# LYR motif-containing protein 2 and an antibody Fv: which swaps suit the site?

Target, LYR motif-containing protein 2 from Aphididae (possibly one domain of it): MVNKALNLKQFMLRQKSLRLYREFLKTIKNIPLESDRQQFFNWVNEDFKKHKLETDEYCIKSLQKRGEKSLNDLKLNLALSSPKTL

Starting antibody Fv, heavy variable domain (HC) then light variable domain (LC): VH: QVQLVQSGAEVKKPGSSVKVSCKASGGTFNRYAFSWVRQAPGQGLEWMGGIILILGVANYAQKFQGRVTITADESTSTAYMELSSLRSEDTAVYYCARDPLLGFVFPSDDDDDIDIWGQGTTVTVSS VL: QSALTQPASVSASPGQSITISCTGTSSYDIGDDYVSWYQQHPGKAPKLLIFDDSNRPSGVSHRFSGSKSGNTASLTISGLQAEDEADYYCSSGPGGVTGVFGTGTKVTVL

Structure prediction before any mutation:
Amino acid sequence: MVNKALNLKQFMLRQKSLRLYREFLKTIKNIPLESDRQQFFNWVNEDFKKHKLETDEYCIKSLQKRGEKSLNDLKLNLALSSPKTL
Amino acid sequence: QVQLVQSGAEVKKPGSSVKVSCKASGGTFNRYAFSWVRQAPGQGLEWMGGIILILGVANYAQKFQGRVTITADESTSTAYMELSSLRSEDTAVYYCARDPLLGFVFPSDDDDDIDIWGQGTTVTVSS
Amino acid sequence: QSALTQPASVSASPGQSITISCTGTSSYDIGDDYVSWYQQHPGKAPKLLIFDDSNRPSGVSHRFSGSKSGNTASLTISGLQAEDEADYYCSSGPGGVTGVFGTGTKVTVL
Repeated sequence: MVNKALNLKQFMLRQKSLRLYREFLKTIKNIPLESDRQQFFNWVNEDFKKHKLETDEYCIKSLQKRGEKSLNDLKLNLALSSPKTL
Repeated sequence: QVQLVQSGAEVKKPGSSVKVSCKASGGTFNRYAFSWVRQAPGQGLEWMGGIILILGVANYAQKFQGRVTITADESTSTAYMELSSLRSEDTAVYYCARDPLLGFVFPSDDDDDIDIWGQGTTVTVSS
Repeated sequence: QSALTQPASVSASPGQSITISCTGTSSYDIGDDYVSWYQQHPGKAPKLLIFDDSNRPSGVSHRFSGSKSGNTASLTISGLQAEDEADYYCSSGPGGVTGVFGTGTKVTVL
């Protein structure tokens, strides 16, 4: 296992991505059905893994902004609507 | 290839109800949101409501609140829209469409089928 | 009638560029939500041209571009061609899903 020391800017970007991921996991708990929670969890993991090796600062910030919007959208939809028959 | 296939045209009397189906083939059915959009002759597109399958929630345009019910059956990959108390002004083509959704954190240019609309279902309301 | 405002019609000659505006209402600011653009030829289902304000789906000509500033989104069609004659709709909504369409714009190629 070989890790380079992160410079301060890279460290702060990584911490923000981890914070975003944790917020998704917390919000997923509000999905009513366990099977749906597990499936959504898998999708979130796929998306974060897809971009985990990205090192370009501009791209990382763009992805983080997109992720924050997606998190807020999820929270809004779970808060504003009652489940309907499925 | 993902496709949305809707049920056939219907002729209805005022006061009755119509239920239009939208069957998805290909892809993962419950990862996306589905919208129901109608278009009266010579008119623009009108959003009626939608369902976010993975969250188990449906939302409706205020105009249709109380008259429209949107549901889905995951076992058959089919979404439904039921419109009750039909009037002549409900004569329109009714579309189902798949939206990109909150279900993924970072939408991907790799998704093959972001733009999926059904072929439309003509509902005619006449006496 | 909650609809995003678009011009009713726009016309130009082949080869020219046009821009179609899509403006939120005082009660719904589209600045925080993604805007999509659709093209609709007579008798057909709408076709997505732009999503997430400025992204083109695979297979859509680079002649179509989208942008958004404040409460107004714009679709630009460059190098106008006869096949671009159609109706165009913007759409947006809170929560990352469609909740409203624009009033529609008929594009005429002269």

Every structure and every ranking here is computed from predicted complexes and scored at the interface; nothing is measured. Antibody residues are numbered sequentially along each chain.

The site is mostly helical, with a short loop at Ile31 and Pro32. Its greasy surface includes Phe24, Phe40, Trp43, Val44, Phe48, Leu63, Leu74 and Leu78. Around this lie acidic residues (Asp36, Glu46, Asp47, Asp73) and basic ones (Arg66, Lys69). In the starting model the three HC loops cover most of the greasy surface, while the LC sits nearer Arg66, Lys69, Asp73 and Asn77. Each mutant below is compared with the running best, which at first is the starting antibody.

## HC F106W

Problem: HC Phe106, in CDR-H3, lies against the target's Asp47, Phe48, His51, Leu63 and Gly67. What happens when a larger aromatic ring, Trp, takes its place?

Solution: The mutant ranks level with the running best, which stays as it is. The antibody settles in a different pose, where Trp106 rests on target Gln38 and Phe41. Since the whole pose changes, the result says little about how Trp would suit the original pocket.

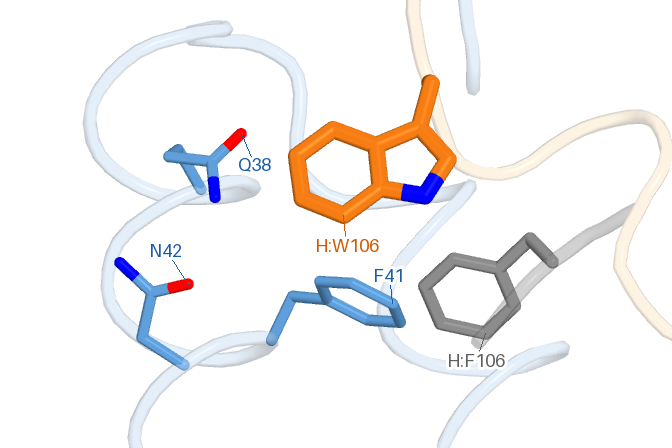
Close-up of HC F106W with the old binder laid onto the new pose, old side chain gray, new one orange, and target residues Gln38, Phe41 and Asn42 blue. These views use one predicted model apiece and draw its polar contacts as dashes; the text counts only contacts that most of the models share.

## HC L55F

Problem: HC Leu55, in CDR-H2, nestles among the target's Ile31, Phe40, Leu74 and Leu78, all hydrophobic. Can a flat, bulkier Phe fill the same space?

Solution: This swap is expected to reduce affinity, so Leu55 is kept. The model gives no reliable placement for Phe55, and so no new contacts to read. The larger ring may fit poorly where Leu sits.

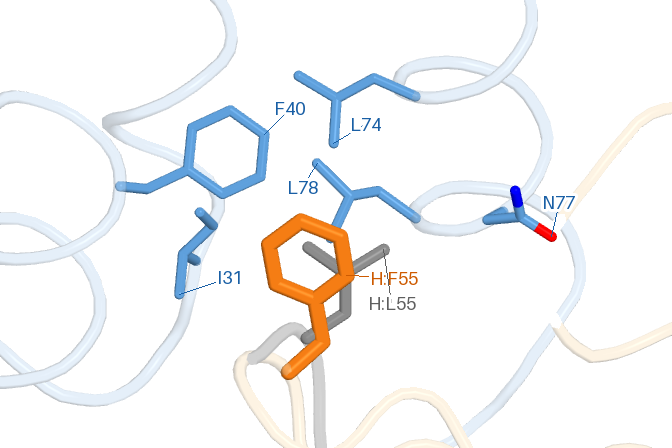
Close-up of HC L55F, the variant laid onto the earlier design's pose, with target residues Ile31, Phe40, Leu74, Asn77 and Leu78.

## HC G103F

Problem: HC Gly103, in CDR-H3, has only a marginal contact with the target's Trp43. Does a large aromatic side chain here find something to hold?

Solution: No real change is predicted, and the running best stands. Phe103 makes no lasting contact with the target, which fits a neutral result: the added ring is hydrophobic but has no partner.

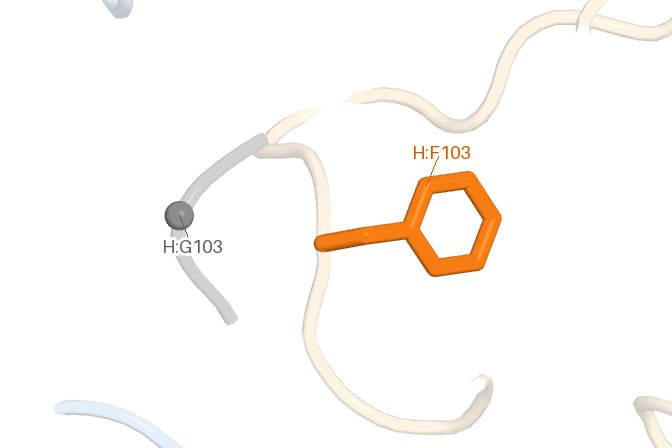
Close-up of HC G103F with the old binder laid onto the new pose; no target residue is close enough to be drawn.

## LC Y34N

Problem: LC Tyr34, in CDR-L1, lies over the target's Arg66 and Lys69. What if this big aromatic residue becomes the small, polar Asn?

Solution: The mutant ranks better and becomes the running best. Asn34 itself only grazes target Lys69 and Asp73. Elsewhere, HC Pro107 gains a backbone hydrogen bond to Arg66 but no longer packs against it, and the salt bridges from LC Asp33 to Lys69 and LC Asp52 to Arg66 disappear. That tally does not explain the gain; a smaller polar residue may simply be easier to place on this charged surface.

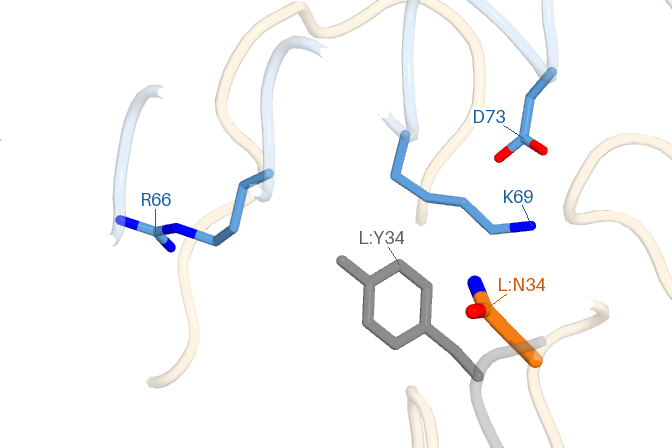
Close-up of LC Y34N with target residues Arg66, Lys69 and Asp73.

## HC I54S

Problem: HC Ile54, in CDR-H2, packs against the target's Asp36, Gln39, Phe40 and Trp43. Can the small, polar Ser stand in for it?

Solution: Affinity is expected to fall, and Ile54 stays. The pose shifts, and Ser54 now forms a hydrogen bond with target Tyr21. One polar contact probably does not repay the loss of hydrophobic bulk beside Phe40 and Trp43.

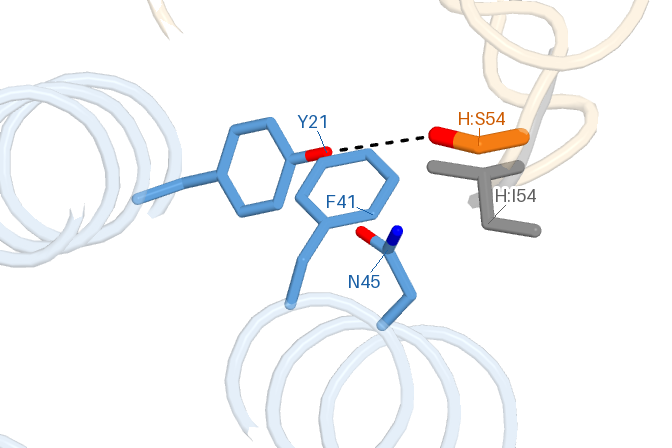
Close-up of HC I54S with the old binder laid onto the new pose and target residues Tyr21, Phe41 and Asn45.

## HC V57Q

Problem: HC Val57, in CDR-H2, touches the target's Ser81 near the end of a helix. Would the longer, polar Gln make more of this neighbor?

Solution: The two designs rank about equal, so Val57 remains. Gln57 keeps its contact with Ser81 and adds a hydrogen bond to it. HC Phe106 also picks up target Leu20, while HC Leu55 lets go of Leu74. These small gains and losses may roughly cancel.

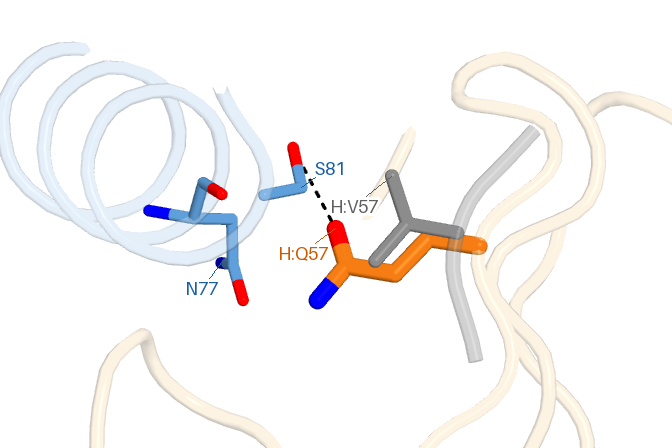
Close-up of HC V57Q with target residues Asn77 and Ser81.

## HC T28Q

Problem: HC Thr28, in CDR-H1, sits at the edge of the interface, just reaching the target's Trp43. Does a longer polar side chain help there?

Solution: Little changes in the predicted ranking, and the running best is retained. Gln28 brushes Trp43 and Glu46 without a firm hold on either. Weak contact before and after is in keeping with a neutral result.

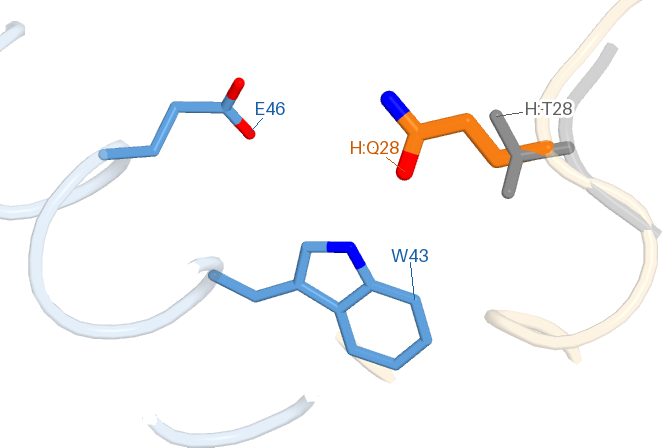
Close-up of HC T28Q with target residues Trp43 and Glu46.

## HC V105I

Problem: HC Val105, in CDR-H3, is buried against the target's Phe24, Val44, Asp47 and Phe48, and its backbone hydrogen-bonds to Asp47 and Ser70. Is there room for the slightly larger Ile?

Solution: A large drop in affinity is expected, and Val105 is kept. The position of Ile105 cannot be modelled with confidence. Both residues are hydrophobic, so size is the likelier problem: the extra carbon may not fit.

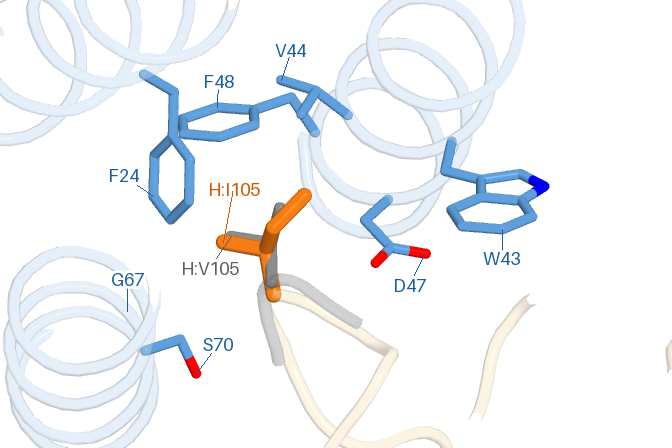
Close-up of HC V105I with target residues Phe24, Trp43, Val44, Asp47, Phe48, Gly67 and Ser70.

## LC G95Y

Problem: LC Gly95, in CDR-L3, meets the target through its backbone, which hydrogen-bonds to Asn77. Can this position carry a large Tyr side chain?

Solution: The mutant ranks worse, leaving the running best in place. Tyr95 has no dependable position in the model. Its bulk may disturb a close approach that Gly, with no side chain, permits.

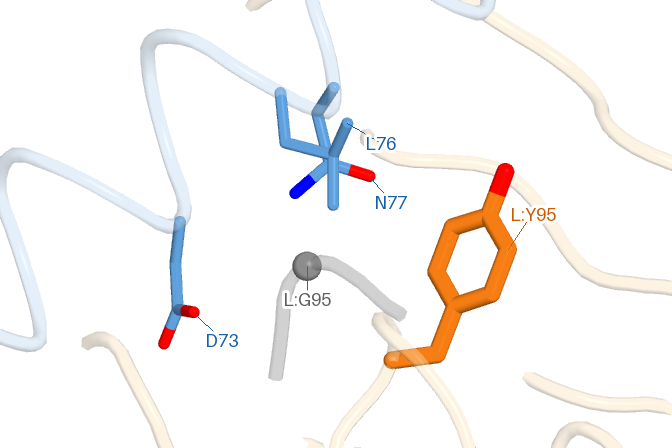
Close-up of LC G95Y, the variant laid onto the earlier design's pose, with target residues Asp73, Leu76 and Asn77.

## LC D33W

Problem: In the running best, LC Asp33, in CDR-L1, has only a faint contact with the target's Lys69. What does the large aromatic Trp do in its place?

Solution: Affinity is expected to drop sharply, and Asp33 stays. Trp33 cannot be placed reliably. So slight an original contact does not account for so large a loss; the size of Trp, or the missing negative charge near Lys69, may contribute.

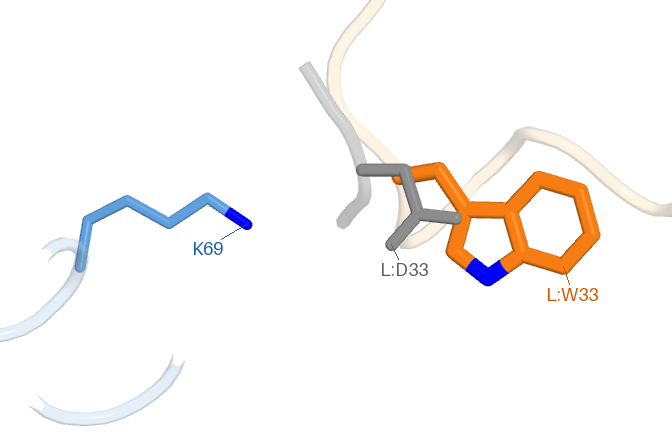
Close-up of LC D33W, the variant laid onto the earlier design's pose, with target residue Lys69.

## HC L55I

Problem: HC Leu55 now packs against the target's Ile31, Leu74 and Leu78. Does Ile, equal in size and just as greasy but branched differently, do the same job?

Solution: It ranks worse, so Leu55 is retained. Yet Ile55 touches all three of those residues and Phe40 too. Around it, HC Val57 gains Pro32 and HC Val105 gains Trp43, while HC Asn30 loses Trp43, HC Ile54 loses Asp36 and HC Val105 loses Phe48. The contacts at position 55 do not explain the decline; side-chain shape may matter.

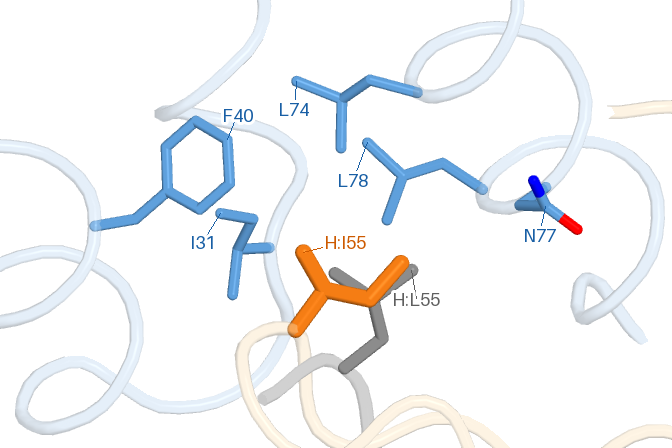
Close-up of HC L55I with target residues Ile31, Phe40, Leu74, Asn77 and Leu78.

## HC L53R

Problem: HC Leu53, in CDR-H2, has no lasting contact with the target, though acidic Asp36 is in the area. What does a long, positively charged Arg do here?

Solution: The swap is expected to enhance affinity, and the mutant becomes the running best. Arg53 forms a salt bridge with target Asp36. Opposite charges attract, so a residue that was idle in the model probably now contributes.

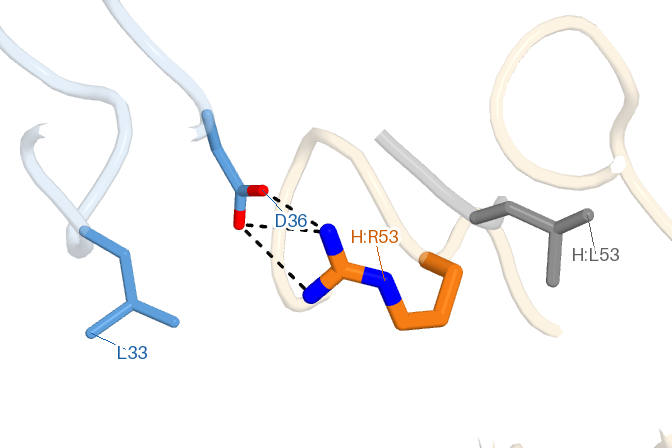
Close-up of HC L53R with target residues Leu33 and Asp36.

## HC G103L

Problem: HC Gly103, in CDR-H3, now offers the target a backbone hydrogen bond, to Ser70. Is a mid-sized greasy side chain worth adding at this position?

Solution: Yes, by prediction: the mutant ranks better and is carried forward. Leu103 packs against target Phe40, and the hydrogen bond to Ser70 is no longer seen at this residue. Hydrophobic contact with Phe40 is the likely benefit, one that Phe103 did not show in the earlier background.

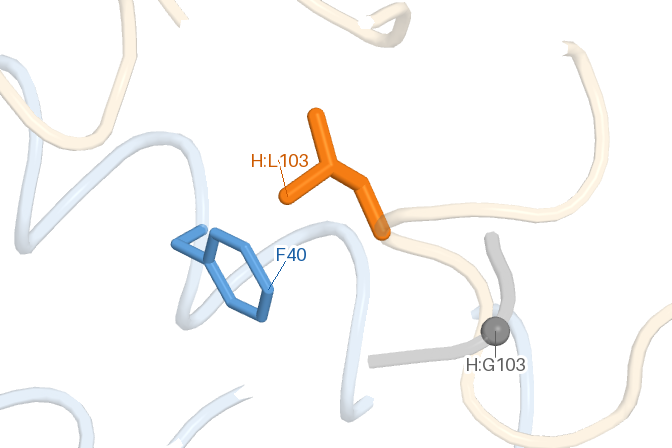
Close-up of HC G103L with the old binder laid onto the new pose and target residue Phe40.

## HC F104V

Problem: HC Phe104, in CDR-H3, meets the target through a backbone hydrogen bond to Ser70. Does the interface notice if its aromatic side chain shrinks to Val?

Solution: Hardly: the ranking is about the same, and Phe104 stays. Val104 keeps the backbone bond to Ser70, which may be why the swap is tolerated. Nearby, however, HC Arg31 loses its salt bridge with Asp47 and HC Leu103 loses Phe40, so the neutral result is not fully explained.

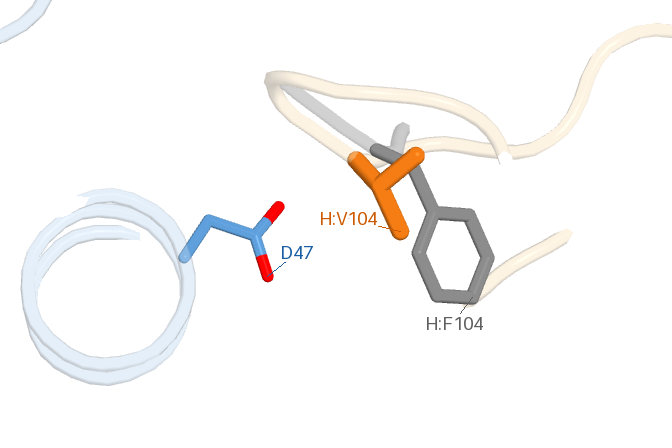
Close-up of HC F104V with target residue Asp47.

## HC L55F, in the current background

Problem: The running best now carries three swaps, and HC Leu55 again touches the target's Ile31, Phe40, Leu74 and Leu78. Does Phe fare differently in these surroundings?

Solution: Once more it ranks worse, and Leu55 remains. This time Phe55 can be placed: it packs on Leu74, Asn77 and Leu78 but misses Ile31 and Phe40, while HC Ile54 loses Gln39. The bulkier ring probably cannot serve both sides of the pocket as Leu does.

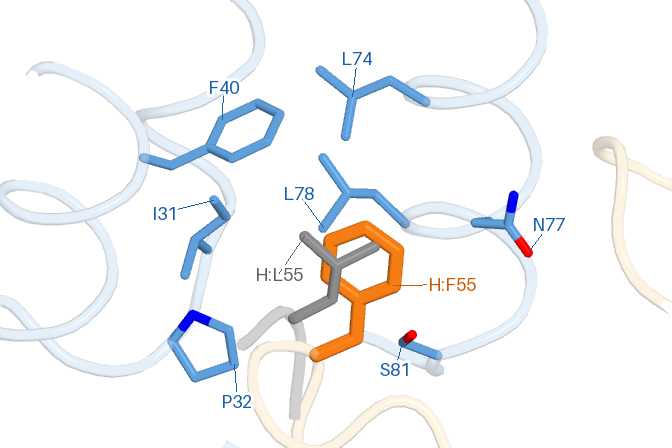
Close-up of HC L55F with target residues Ile31, Pro32, Phe40, Leu74, Asn77, Leu78 and Ser81.

## HC L55Q

Problem: The same HC Leu55, with the same four hydrophobic target neighbors, is now swapped for Gln. Can a side chain of similar length but polar character live there?

Solution: The predicted loss of affinity is large, and the running best is unchanged. Gln55 finds no trustworthy position. A polar group is likely to be costly among Ile31, Phe40, Leu74 and Leu78, which offer it no side-chain hydrogen bond.

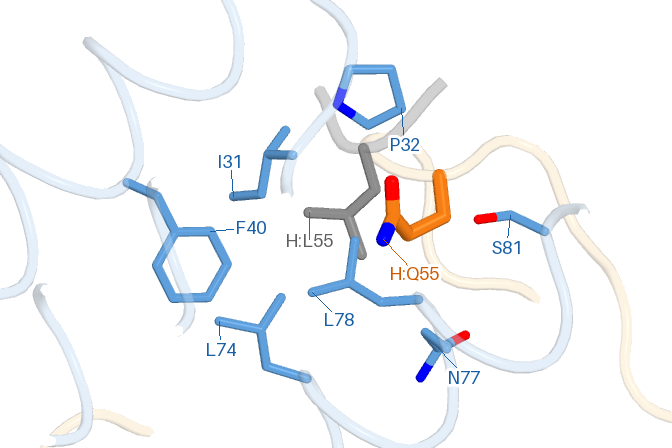
Close-up of HC L55Q with target residues Ile31, Pro32, Phe40, Leu74, Asn77, Leu78 and Ser81.

## HC I54N

Problem: HC Ile54 still covers the target's Asp36, Gln39, Phe40 and Trp43. Might Asn, which can hydrogen-bond, exploit the polar neighbors better?

Solution: The mutant is expected to reduce affinity, so Ile54 is kept. Asn54 does hydrogen-bond to Gln39 and still packs on Trp43, but its contacts with Asp36 and Phe40 go, as does HC Asn30's own hydrogen bond to Gln39. The new bond may largely replace an old one while hydrophobic cover is lost.

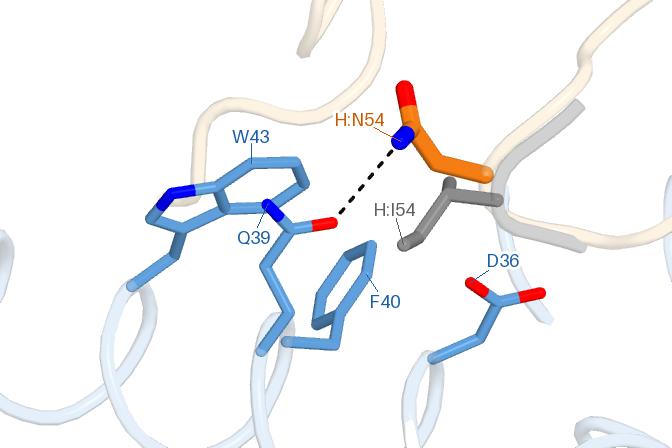
Close-up of HC I54N with target residues Asp36, Gln39, Phe40 and Trp43.

## HC R31N

Problem: HC Arg31, in CDR-H1, packs on the target's Trp43 and forms a salt bridge with Asp47. Can the shorter, uncharged Asn hold this corner?

Solution: It ranks far worse, and Arg31 stays. The pose shifts, and Asn31 has no lasting contact with the target. HC Asn30 loses both Gln39 and Trp43, and HC Ile54 loses Trp43. Without the positive charge and the reach of Arg, the anchor to Asp47 is gone, which probably weakens this whole edge.

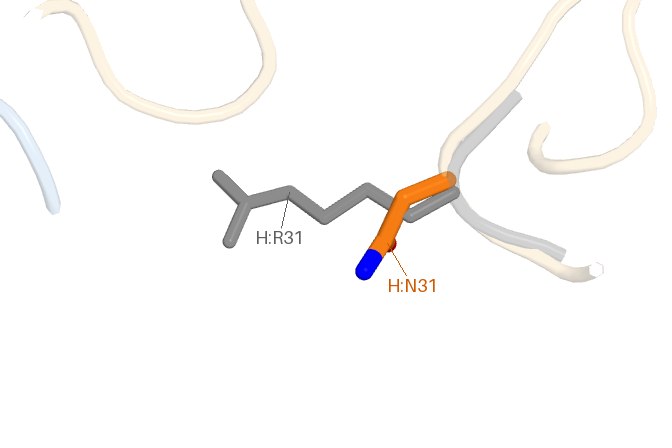
Close-up of HC R31N with the old binder laid onto the new pose; no target residue is close enough to be drawn.

## The best design

The best-ranked design carries LC Y34N and HC L53R/G103L. It ranks far better than the starting antibody, and its predicted interface is moderately confident.

Final antibody Fv, HC then LC: VH: QVQLVQSGAEVKKPGSSVKVSCKASGGTFNRYAFSWVRQAPGQGLEWMGGIIRILGVANYAQKFQGRVTITADESTSTAYMELSSLRSEDTAVYYCARDPLLLFVFPSDDDDDIDIWGQGTTVTVSS VL: QSALTQPASVSASPGQSITISCTGTSSYDIGDDNVSWYQQHPGKAPKLLIFDDSNRPSGVSHRFSGSKSGNTASLTISGLQAEDEADYYCSSGPGGVTGVFGTGTKVTVL

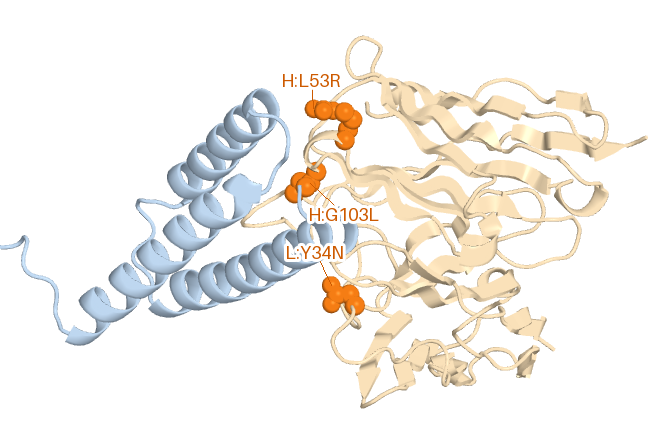
The whole final complex, target pale blue and binder pale orange, with the side chains that differ from the start shown as orange spheres.

## What this target wants from a binder

The predictions favor a greasy center with charged contacts at its edge, carried mostly by the HC. At HC 55 they favor Leu specifically: Phe, Ile and Gln all rank worse against the pocket of Ile31, Phe40, Leu74 and Leu78, with polar Gln falling furthest. At HC 54 they favor hydrophobic Ile over Ser or Asn, even though each of those finds a hydrogen bond. HC 105 appears tightly fitted around Val, though Ile is the sole alternative tried.

At the acidic edge, positive charge is favored. HC Arg31 pairs with Asp47 and also covers Trp43, and losing it is predicted to be costly. HC Arg53 pairs with Asp36 where Leu had no partner. At HC 103, Leu reaches Phe40 and is expected to help, whereas Phe brought no change; the two were tried in different backgrounds, so the comparison is loose.

On the LC, small or polar residues look safer than large aromatic ones. Asn34 ranks better than Tyr34, for reasons the contacts leave unclear, while Tyr at Gly95 and Trp at Asp33 both rank worse. HC 28, HC 57 and HC 104 tolerate the single swap tried at each, so they offer less leverage. HC 106 is an open case, because Trp there changes the pose. The main things to avoid are polar side chains in the greasy center, extra bulk where the fit is close, and loss of the positive charge facing Asp47.